Client: How does an antibody hold a site where hydrophobic side chains sit among charged groups and polar loops? The target is a putative Se/S carrier protein-like domain-containing protein from the Terrabacteria group.

Target: MRKKREQLIITFSTTTEAMRMEKFCQGQDLPGRIIPLPSEISAGCGLAWKTDPDQKPVFLEKLRQAGIEWDSMIVLKI

Starting Fv: VH: EVQLVQSGAEVKKPGASVKVSCKASGYTFGRYQYHWVRQAPGQGLEWIGGIIPKYEATFYRRKFQGRVTMTADTSTSTVYMELSSLRSEDTAVYYCARDNIPAGALAYWGQGTLVTVSS VL: DVQVTQSPSSLSASVGDRVTITCRSSESFRGDNGNYRLSWYLHKPGKAPQLLIYEASKRASGVPDRFSGSGSGTDFTLTISSLQPEDFATYYCQQRRILGATFGQGTKVEIK

Folding the sequences together gives this model.
Amino acid sequence: MRKKREQLIITFSTTTEAMRMEKFCQGQDLPGRIIPLPSEISAGCGLAWKTDPDQKPVFLEKLRQAGIEWDSMIVLKI
Amino acid sequence: EVQLVQSGAEVKKPGASVKVSCKASGYTFGRYQYHWVRQAPGQGLEWIGGIIPKYEATFYRRKFQGRVTMTADTSTSTVYMELSSLRSEDTAVYYCARDNIPAGALAYWGQGTLVTVSS
Amino acid sequence: DVQVTQSPSSLSASVGDRVTITCRSSESFRGDNGNYRLSWYLHKPGKAPQLLIYEASKRASGVPDRFSGSGSGTDFTLTISSLQPEDFATYYCQQRRILGATFGQGTKVEIK
Repeated sequence: MRKKREQLIITFSTTTEAMRMEKFCQGQDLPGRIIPLPSEISAGCGLAWKTDPDQKPVFLEKLRQAGIEWDSMIVLKI
Repeated sequence: EVQLVQSGAEVKKPGASVKVSCKASGYTFGRYQYHWVRQAPGQGLEWIGGIIPKYEATFYRRKFQGRVTMTADTSTSTVYMELSSLRSEDTAVYYCARDNIPAGALAYWGQGTLVTVSS
Repeated sequence: DVQVTQSPSSLSASVGDRVTITCRSSESFRGDNGNYRLSWYLHKPGKAPQLLIYEASKRASGVPDRFSGSGSGTDFTLTISSLQPEDFATYYCQQRRILGATFGQGTKVEIK
């Protein structure tokens, strides 16, 4: 059975934001993938980007520079 | 019966830290979002941040980033908020509140904890 | 950051008056069920805030039916159909985000 690990979860206000994130990350070869947002978290969008917590500084810089929008970044142990 | 009971009033000097507790009872503790809200004299309600014990996850208003730490102790069904580097502007009544499921509104509130910061 | 603005900041009214308070959020949020994540609270000095309305228009348990919420998108309204003596208080709207919340600045309802 797989142990839960800390994951960086990037949330979005809209599905359009989530899709733009996915396209940007694929084009930049940034690590992670789209996942369903856990039901205990309030959602404007039911999708989130999951990646390793050590990626947070890289994502903050690259997303800011490219104008890619997102709602929140939070570490969840999942 | 959902109840949130907070620790008692505190008097602190500038530069100190304060840690306020909020004990939950009457339900399964860990699956909810717990939020902290304060009201300074003459001011409106101000959201500080929250914690989701199930995911060991915290989220803070940017204004408080670096000064606030929220923790939870599942064995005692208690959430905590610690605010450091206190200033006189931090004098306020601090409330804990529990979100509902799905997360959306703060339906349950603690009684409030007055924190006074004075020299 | 989400900005939430209430109007008016204060008002004076008499018992029996119809009172309307508006709330505008800089962003619109809906849950997966399609309902807006906007709530209204009543707050009196010395007491904890009390939830009145959730999901824009649903009354919380025990809230009298003179309180109603309406609106859509970024514009919302709390209506008190016939003001009672216990309704003199400060009212707040709150817009929820996925991991966060923003209160409006409050609307103080005072006795005329």

Consultant: It has to cover the greasy patches while giving nearby polar groups partners. Every structure and outcome here is a prediction, with no measurement behind it. Numbering runs sequentially along each chain.

Client: Light R97, in CDR-L3, grazes target S42 and D71. What is the expected outcome of R97->L?

Consultant: Probably unchanged binding, so the starting design remains our template. Leucine finds no lasting contact, and the arginine seems to contribute little in this setting.

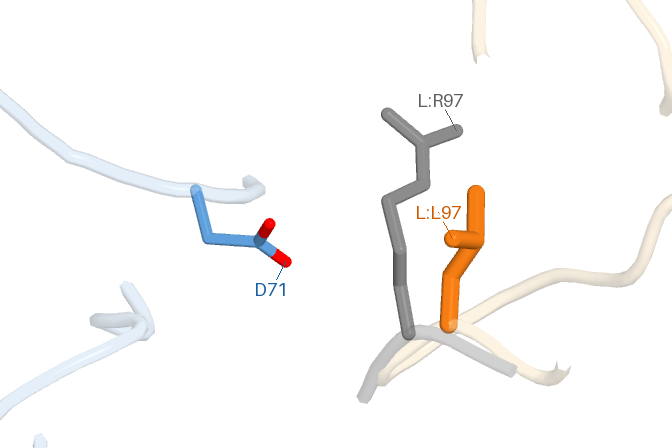
Light R97->L near target D71, with the old side chain gray, the new one orange and target residues blue. In every panel, a dashed line is a polar contact in that particular model; the text follows the consensus of the predictions, so the two can differ.

Client: Light L99, in the same loop, rests against target I41, S72 and I74. Is L99->P predicted to bind more strongly?

Consultant: No, it appears to bind far more weakly, and no reliable pose emerges. Proline probably cannot cover both isoleucines, and its rigid ring may distort the loop.

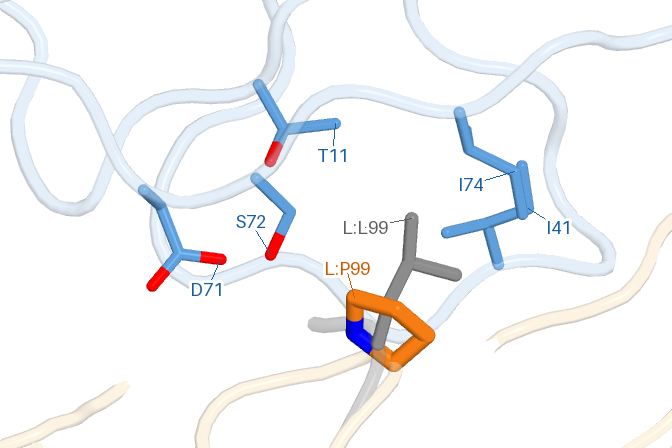
Light L99->P laid onto the template's pose, near target I41, S72 and I74.

Client: Light D32, in CDR-L1, brushes target A43 and G46. What happens to binding with D32->N?

Consultant: It likely stays put. Asparagine is modelled against target G44 and C45, with backbone hydrogen bonds to A43 and G44. Heavy F59 loses target I74, which may offset those gains.

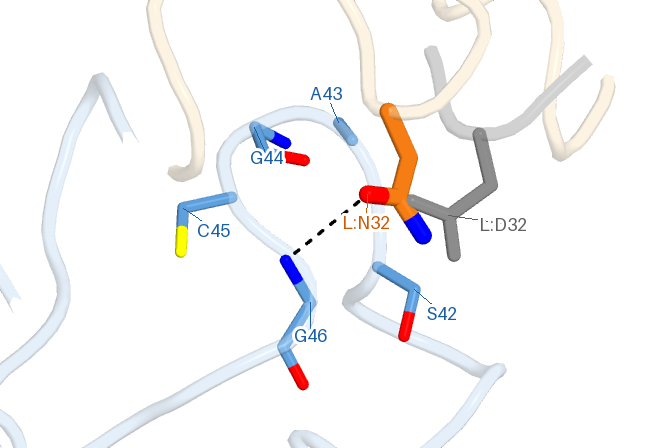
Light D32->N beside target A43, G44, C45 and G46.

Client: Heavy Y55, in CDR-H2, lies against target P38, E40, L76 and I78, hydrogen-bonds to E40 and pairs backbones with K77. What is expected of Y55->A?

Consultant: Probably diminished binding, with no dependable pose. A methyl group presumably cannot replace the broad ring or its hydroxyl.

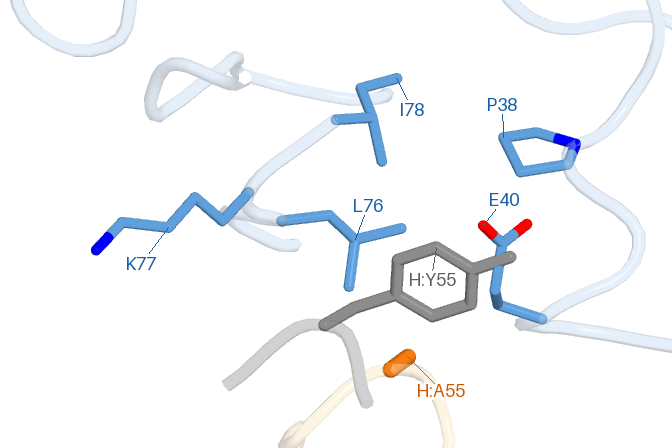
Heavy Y55->A among target P38, E40, L76, K77 and I78.

Client: Next door, heavy E56 forms a salt bridge with target K77. Is E56->S predicted to bind more strongly?

Consultant: No, it appears comparable. Serine makes no steady contact, and heavy Y55 loses its backbone bond to target K77. Light D32 gains hydrogen bonds to target T15, perhaps compensating.

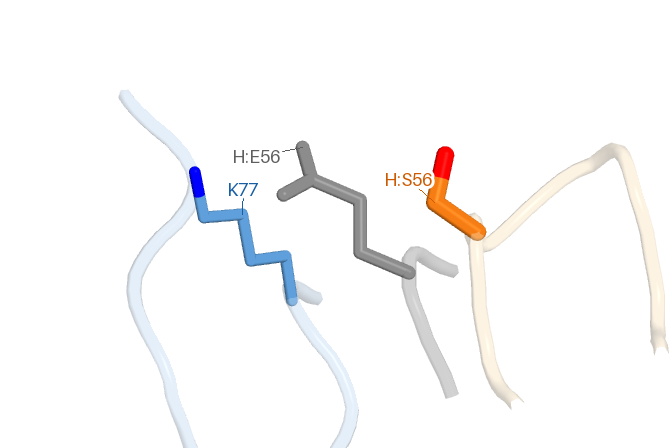
Heavy E56->S beside target K77.

Client: Heavy D99, in CDR-H3, has no lasting contact with the target. What happens with D99->L?

Consultant: Predicted binding goes up greatly, and this becomes the template. Leucine has no steady target contact either, though heavy Q33 gains a hydrogen bond to the target I41 backbone. The contacts hardly explain so large a gain. Replacing a charge with a hydrophobic group may settle the antibody's own loops.

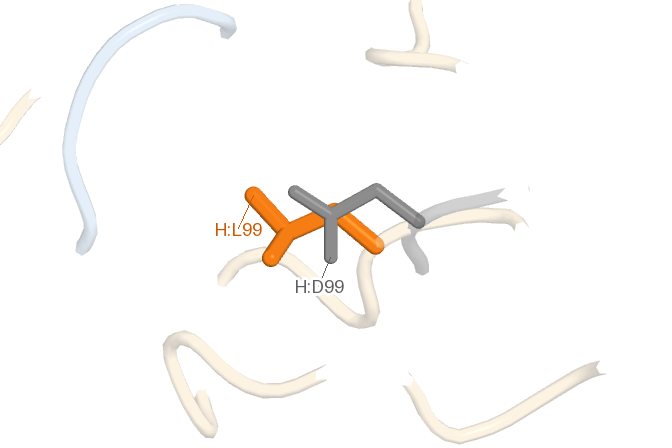
Heavy D99->L, with no target residue close enough to draw.

Client: Heavy I52, in CDR-H2, leans on target I41. What outcome is expected for I52->G?

Consultant: Probably much diminished binding, and the pose becomes uncertain. Removing the side chain likely leaves a gap beside that target isoleucine and loosens the loop.

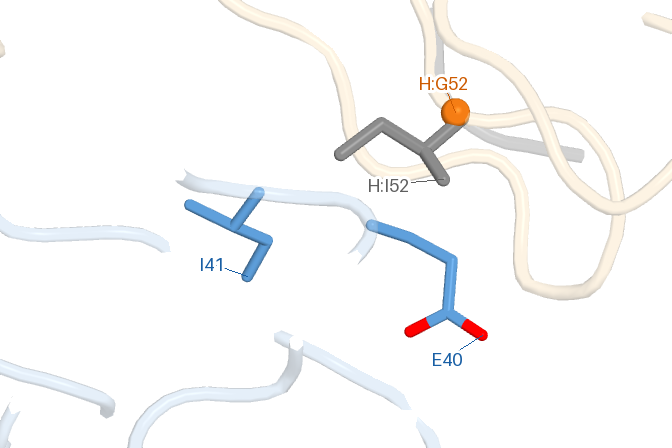
Heavy I52->G laid onto the template's pose, near target E40 and I41.

Client: Light L99 still covers target I41, S72 and I74. Is L99->K predicted to bind more strongly?

Consultant: No, it appears to bind more weakly. Lysine lies along target S72, M73 and I74 and bonds to the M73 backbone, but leaves I41 and approaches target K56. Lost hydrophobic contact and repulsion between like charges probably outweigh the new bond.

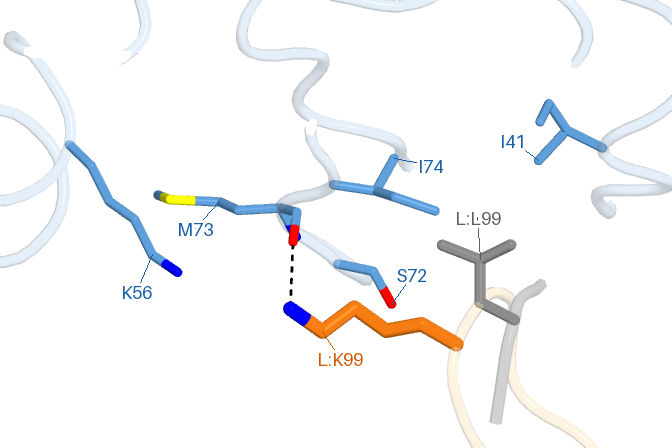
Light L99->K among target I41, K56, S72, M73 and I74.

Client: In this template, light D32 sits against target T14 and T15, hydrogen-bonding to the backbone and side chain of T15. What happens with D32->S?

Consultant: Modelled binding goes down. Serine only grazes target T15, probably being too short to keep both bonds. Other contacts shift too, with heavy Y55 and E56 losing their bonds to target K77.

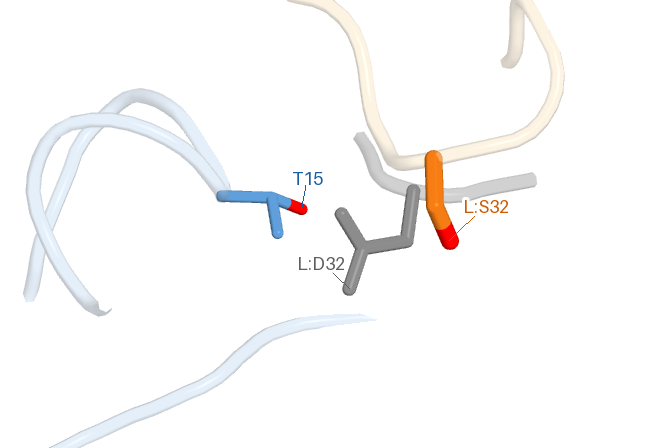
Light D32->S near target T15, with the old binder laid onto the new pose.

Client: Light F29, in CDR-L1, rests on target S13. What is the expected outcome of F29->N?

Consultant: Probably unchanged binding. Asparagine holds no contact, while heavy R31 picks up target E40. A ring against a small polar residue may be worth little.

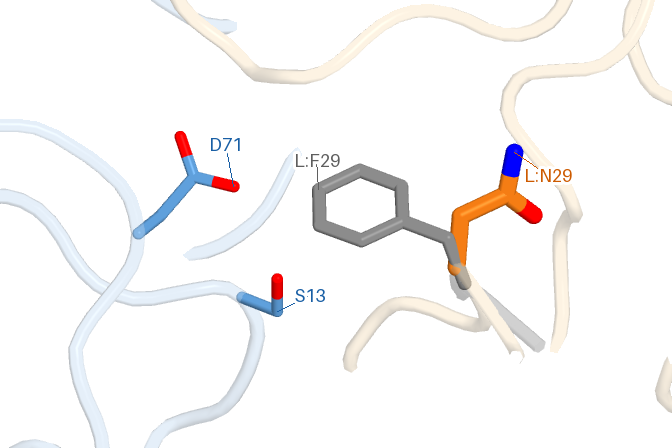
Light F29->N near target S13 and D71.

Client: Heavy A57, in CDR-H2, touches target I74. Is A57->G predicted to bind more strongly?

Consultant: Yes, it appears to, and the edit joins heavy D99->L in the template. Glycine only skims target I74, V75 and L76. Light D32 gains a backbone bond with target G44, while heavy Q33 loses its bond to target I41. That trade does not clearly explain the gain, but glycine may let the loop turn with less strain.

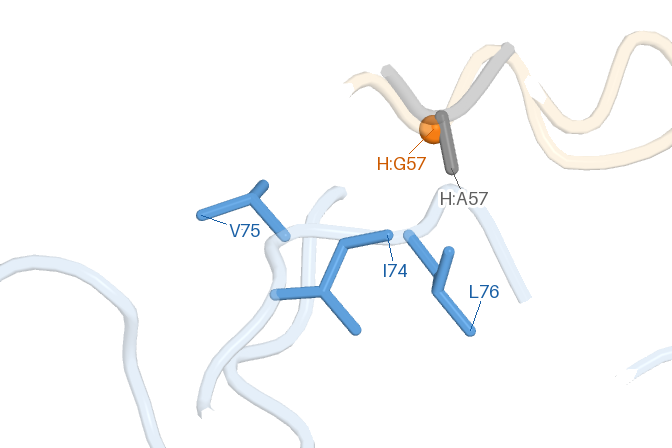
Heavy A57->G beside target I74, V75 and L76.

Client: Light R97 now lies against target D71 and hydrogen-bonds to its backbone. What happens with R97->Y?

Consultant: Binding is predicted to fall. Tyrosine scarcely reaches D71, and light D32 loses its bond to target G44. Leucine is tolerated in the starting design, where arginine is hardly engaged, but here a flexible, positive donor seems to suit the acidic site better than a ring.

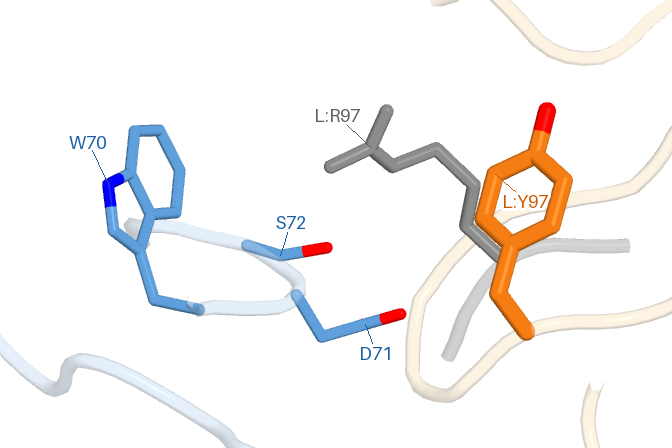
Light R97->Y near target W70, D71 and S72.

Client: Heavy Q33, in CDR-H1, hydrogen-bonds to the target E40 backbone. What is expected of Q33->K?

Consultant: Probably diminished binding. Lysine instead contacts target I41 and bonds to its backbone, and heavy I101 loses target E40. A neutral amide is probably easier than a charge to accommodate beside the isoleucine.

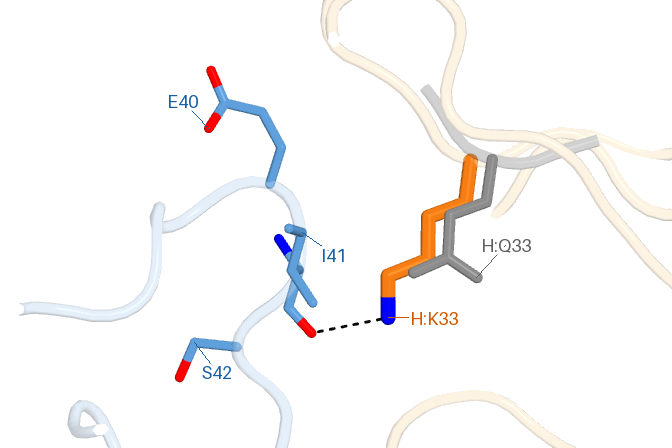
Heavy Q33->K beside target E40, I41 and S42.

Client: Light F29 now just brushes target D71. Is F29->T predicted to bind more strongly?

Consultant: No, it appears comparable. Threonine has no lasting contact. Heavy Q33 regains target I41, while light D32 lets go of target G44 and C45. As with asparagine, the ring seems dispensable.

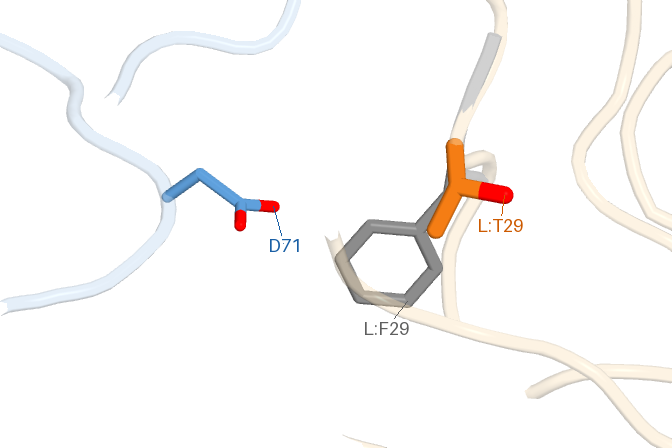
Light F29->T near target D71.

Client: Heavy Y55 still spans target P38, E40, L76 and I78, with bonds to E40 and the K77 backbone. What happens with Y55->D?

Consultant: Predicted binding drops sharply, leaving no trustworthy pose. Like alanine, aspartate gives up the ring. It would also put a negative charge near target E40 and hydrophobic side chains, a likely further penalty.

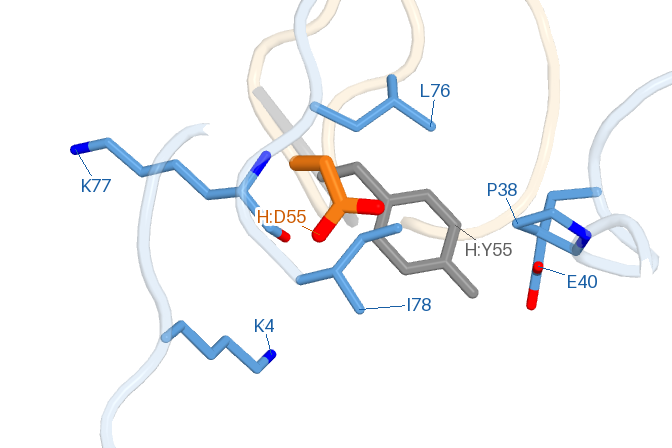
Heavy Y55->D laid onto the template's pose, near target P38, E40, L76 and I78.

Client: Heavy G30, in CDR-H1, makes no steady target contact. What is the expected outcome of G30->T?

Consultant: Probably improved binding, so the template takes this edit too. Threonine only grazes target E40, but heavy Q33 regains the target I41 backbone and heavy I101 meets target S42 and A43. Heavy F59 and light D32 shed some contacts. The benefit may be indirect, with threonine steadying a flexible loop.

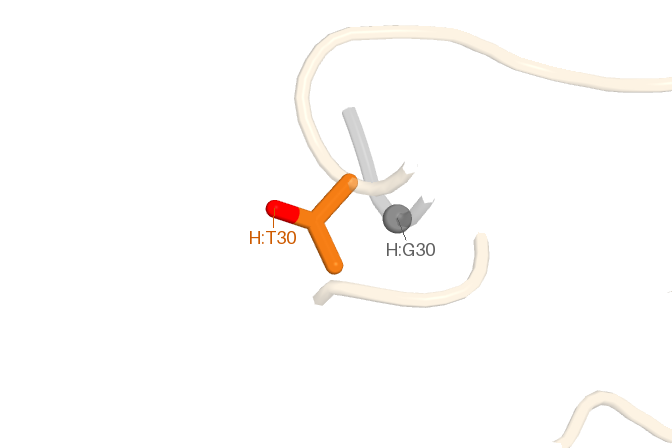
Heavy G30->T, with no target residue close enough to draw.

Client: Heavy F59, in CDR-H2, now only skims target I74. Is F59->M predicted to bind more strongly?

Consultant: No, it appears comparable. Methionine skims I74 too, and heavy I101 loses target A43. Either hydrophobic side chain seems adequate for so marginal a contact.

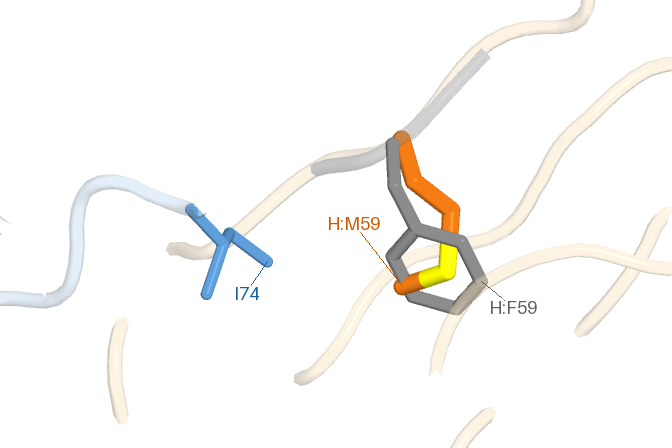
Heavy F59->M beside target I74.

Client: Light I98, in CDR-L3, rests against target T11 and D71, and its backbone bonds to D71. What happens with I98->S?

Consultant: Predicted binding stays put, as does the template. Serine keeps the backbone bond, hydrogen-bonds to target T11 and S72, and touches A43. Polar contacts may substitute for the lost packing, though contacts elsewhere shift as well.

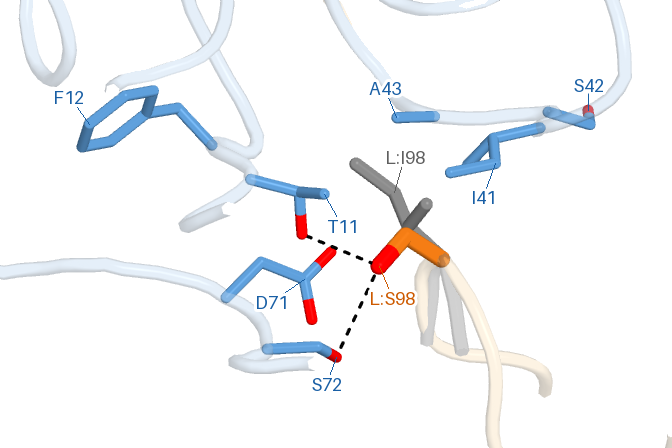
Light I98->S among target T11, A43, D71 and S72.

Client: Which design comes out best overall?

Consultant: Heavy G30->T/A57->G/D99->L, with the light chain unchanged. It is predicted to bind far better than the start, with a confidently modelled interface.

Final Fv: VH: EVQLVQSGAEVKKPGASVKVSCKASGYTFTRYQYHWVRQAPGQGLEWIGGIIPKYEGTFYRRKFQGRVTMTADTSTSTVYMELSSLRSEDTAVYYCARLNIPAGALAYWGQGTLVTVSS VL: DVQVTQSPSSLSASVGDRVTITCRSSESFRGDNGNYRLSWYLHKPGKAPQLLIYEASKRASGVPDRFSGSGSGTDFTLTISSLQPEDFATYYCQQRRILGATFGQGTKVEIK

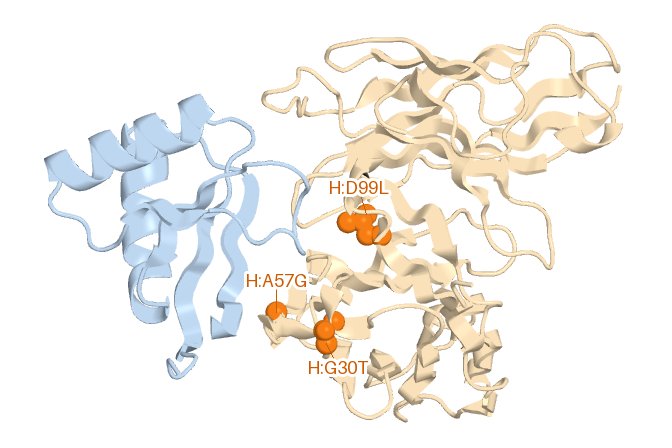
The final complex, with the target pale blue, the binder pale orange and side chains that differ from the start as orange spheres.

Client: So what does this target want from a binder?

Consultant: The predictions favor hydrophobic cover for target I41 and I74, with isoleucine at heavy 52 and leucine at light 99, and a tyrosine at heavy 55 spanning target P38, E40, L76 and I78. Around these they favor matched polar partners: heavy Q33 for the target E40 and I41 backbone, light D32 for target T15, and light R97 for target D71. Heavy K54 pairs with target E40 and light R37 with target S42, though no edit tests either.

The predicted gains come from residues with little direct contact: threonine at heavy 30, glycine at heavy 57 and especially leucine at heavy 99, perhaps by shaping the loops. Light 29 and 98 and heavy 56 and 59 tolerate the substitutions tried. The predictions disfavor stripping the large side chains from heavy 52 or 55, proline or lysine at light 99, lysine at heavy 33, serine at light 32 and tyrosine at light 97.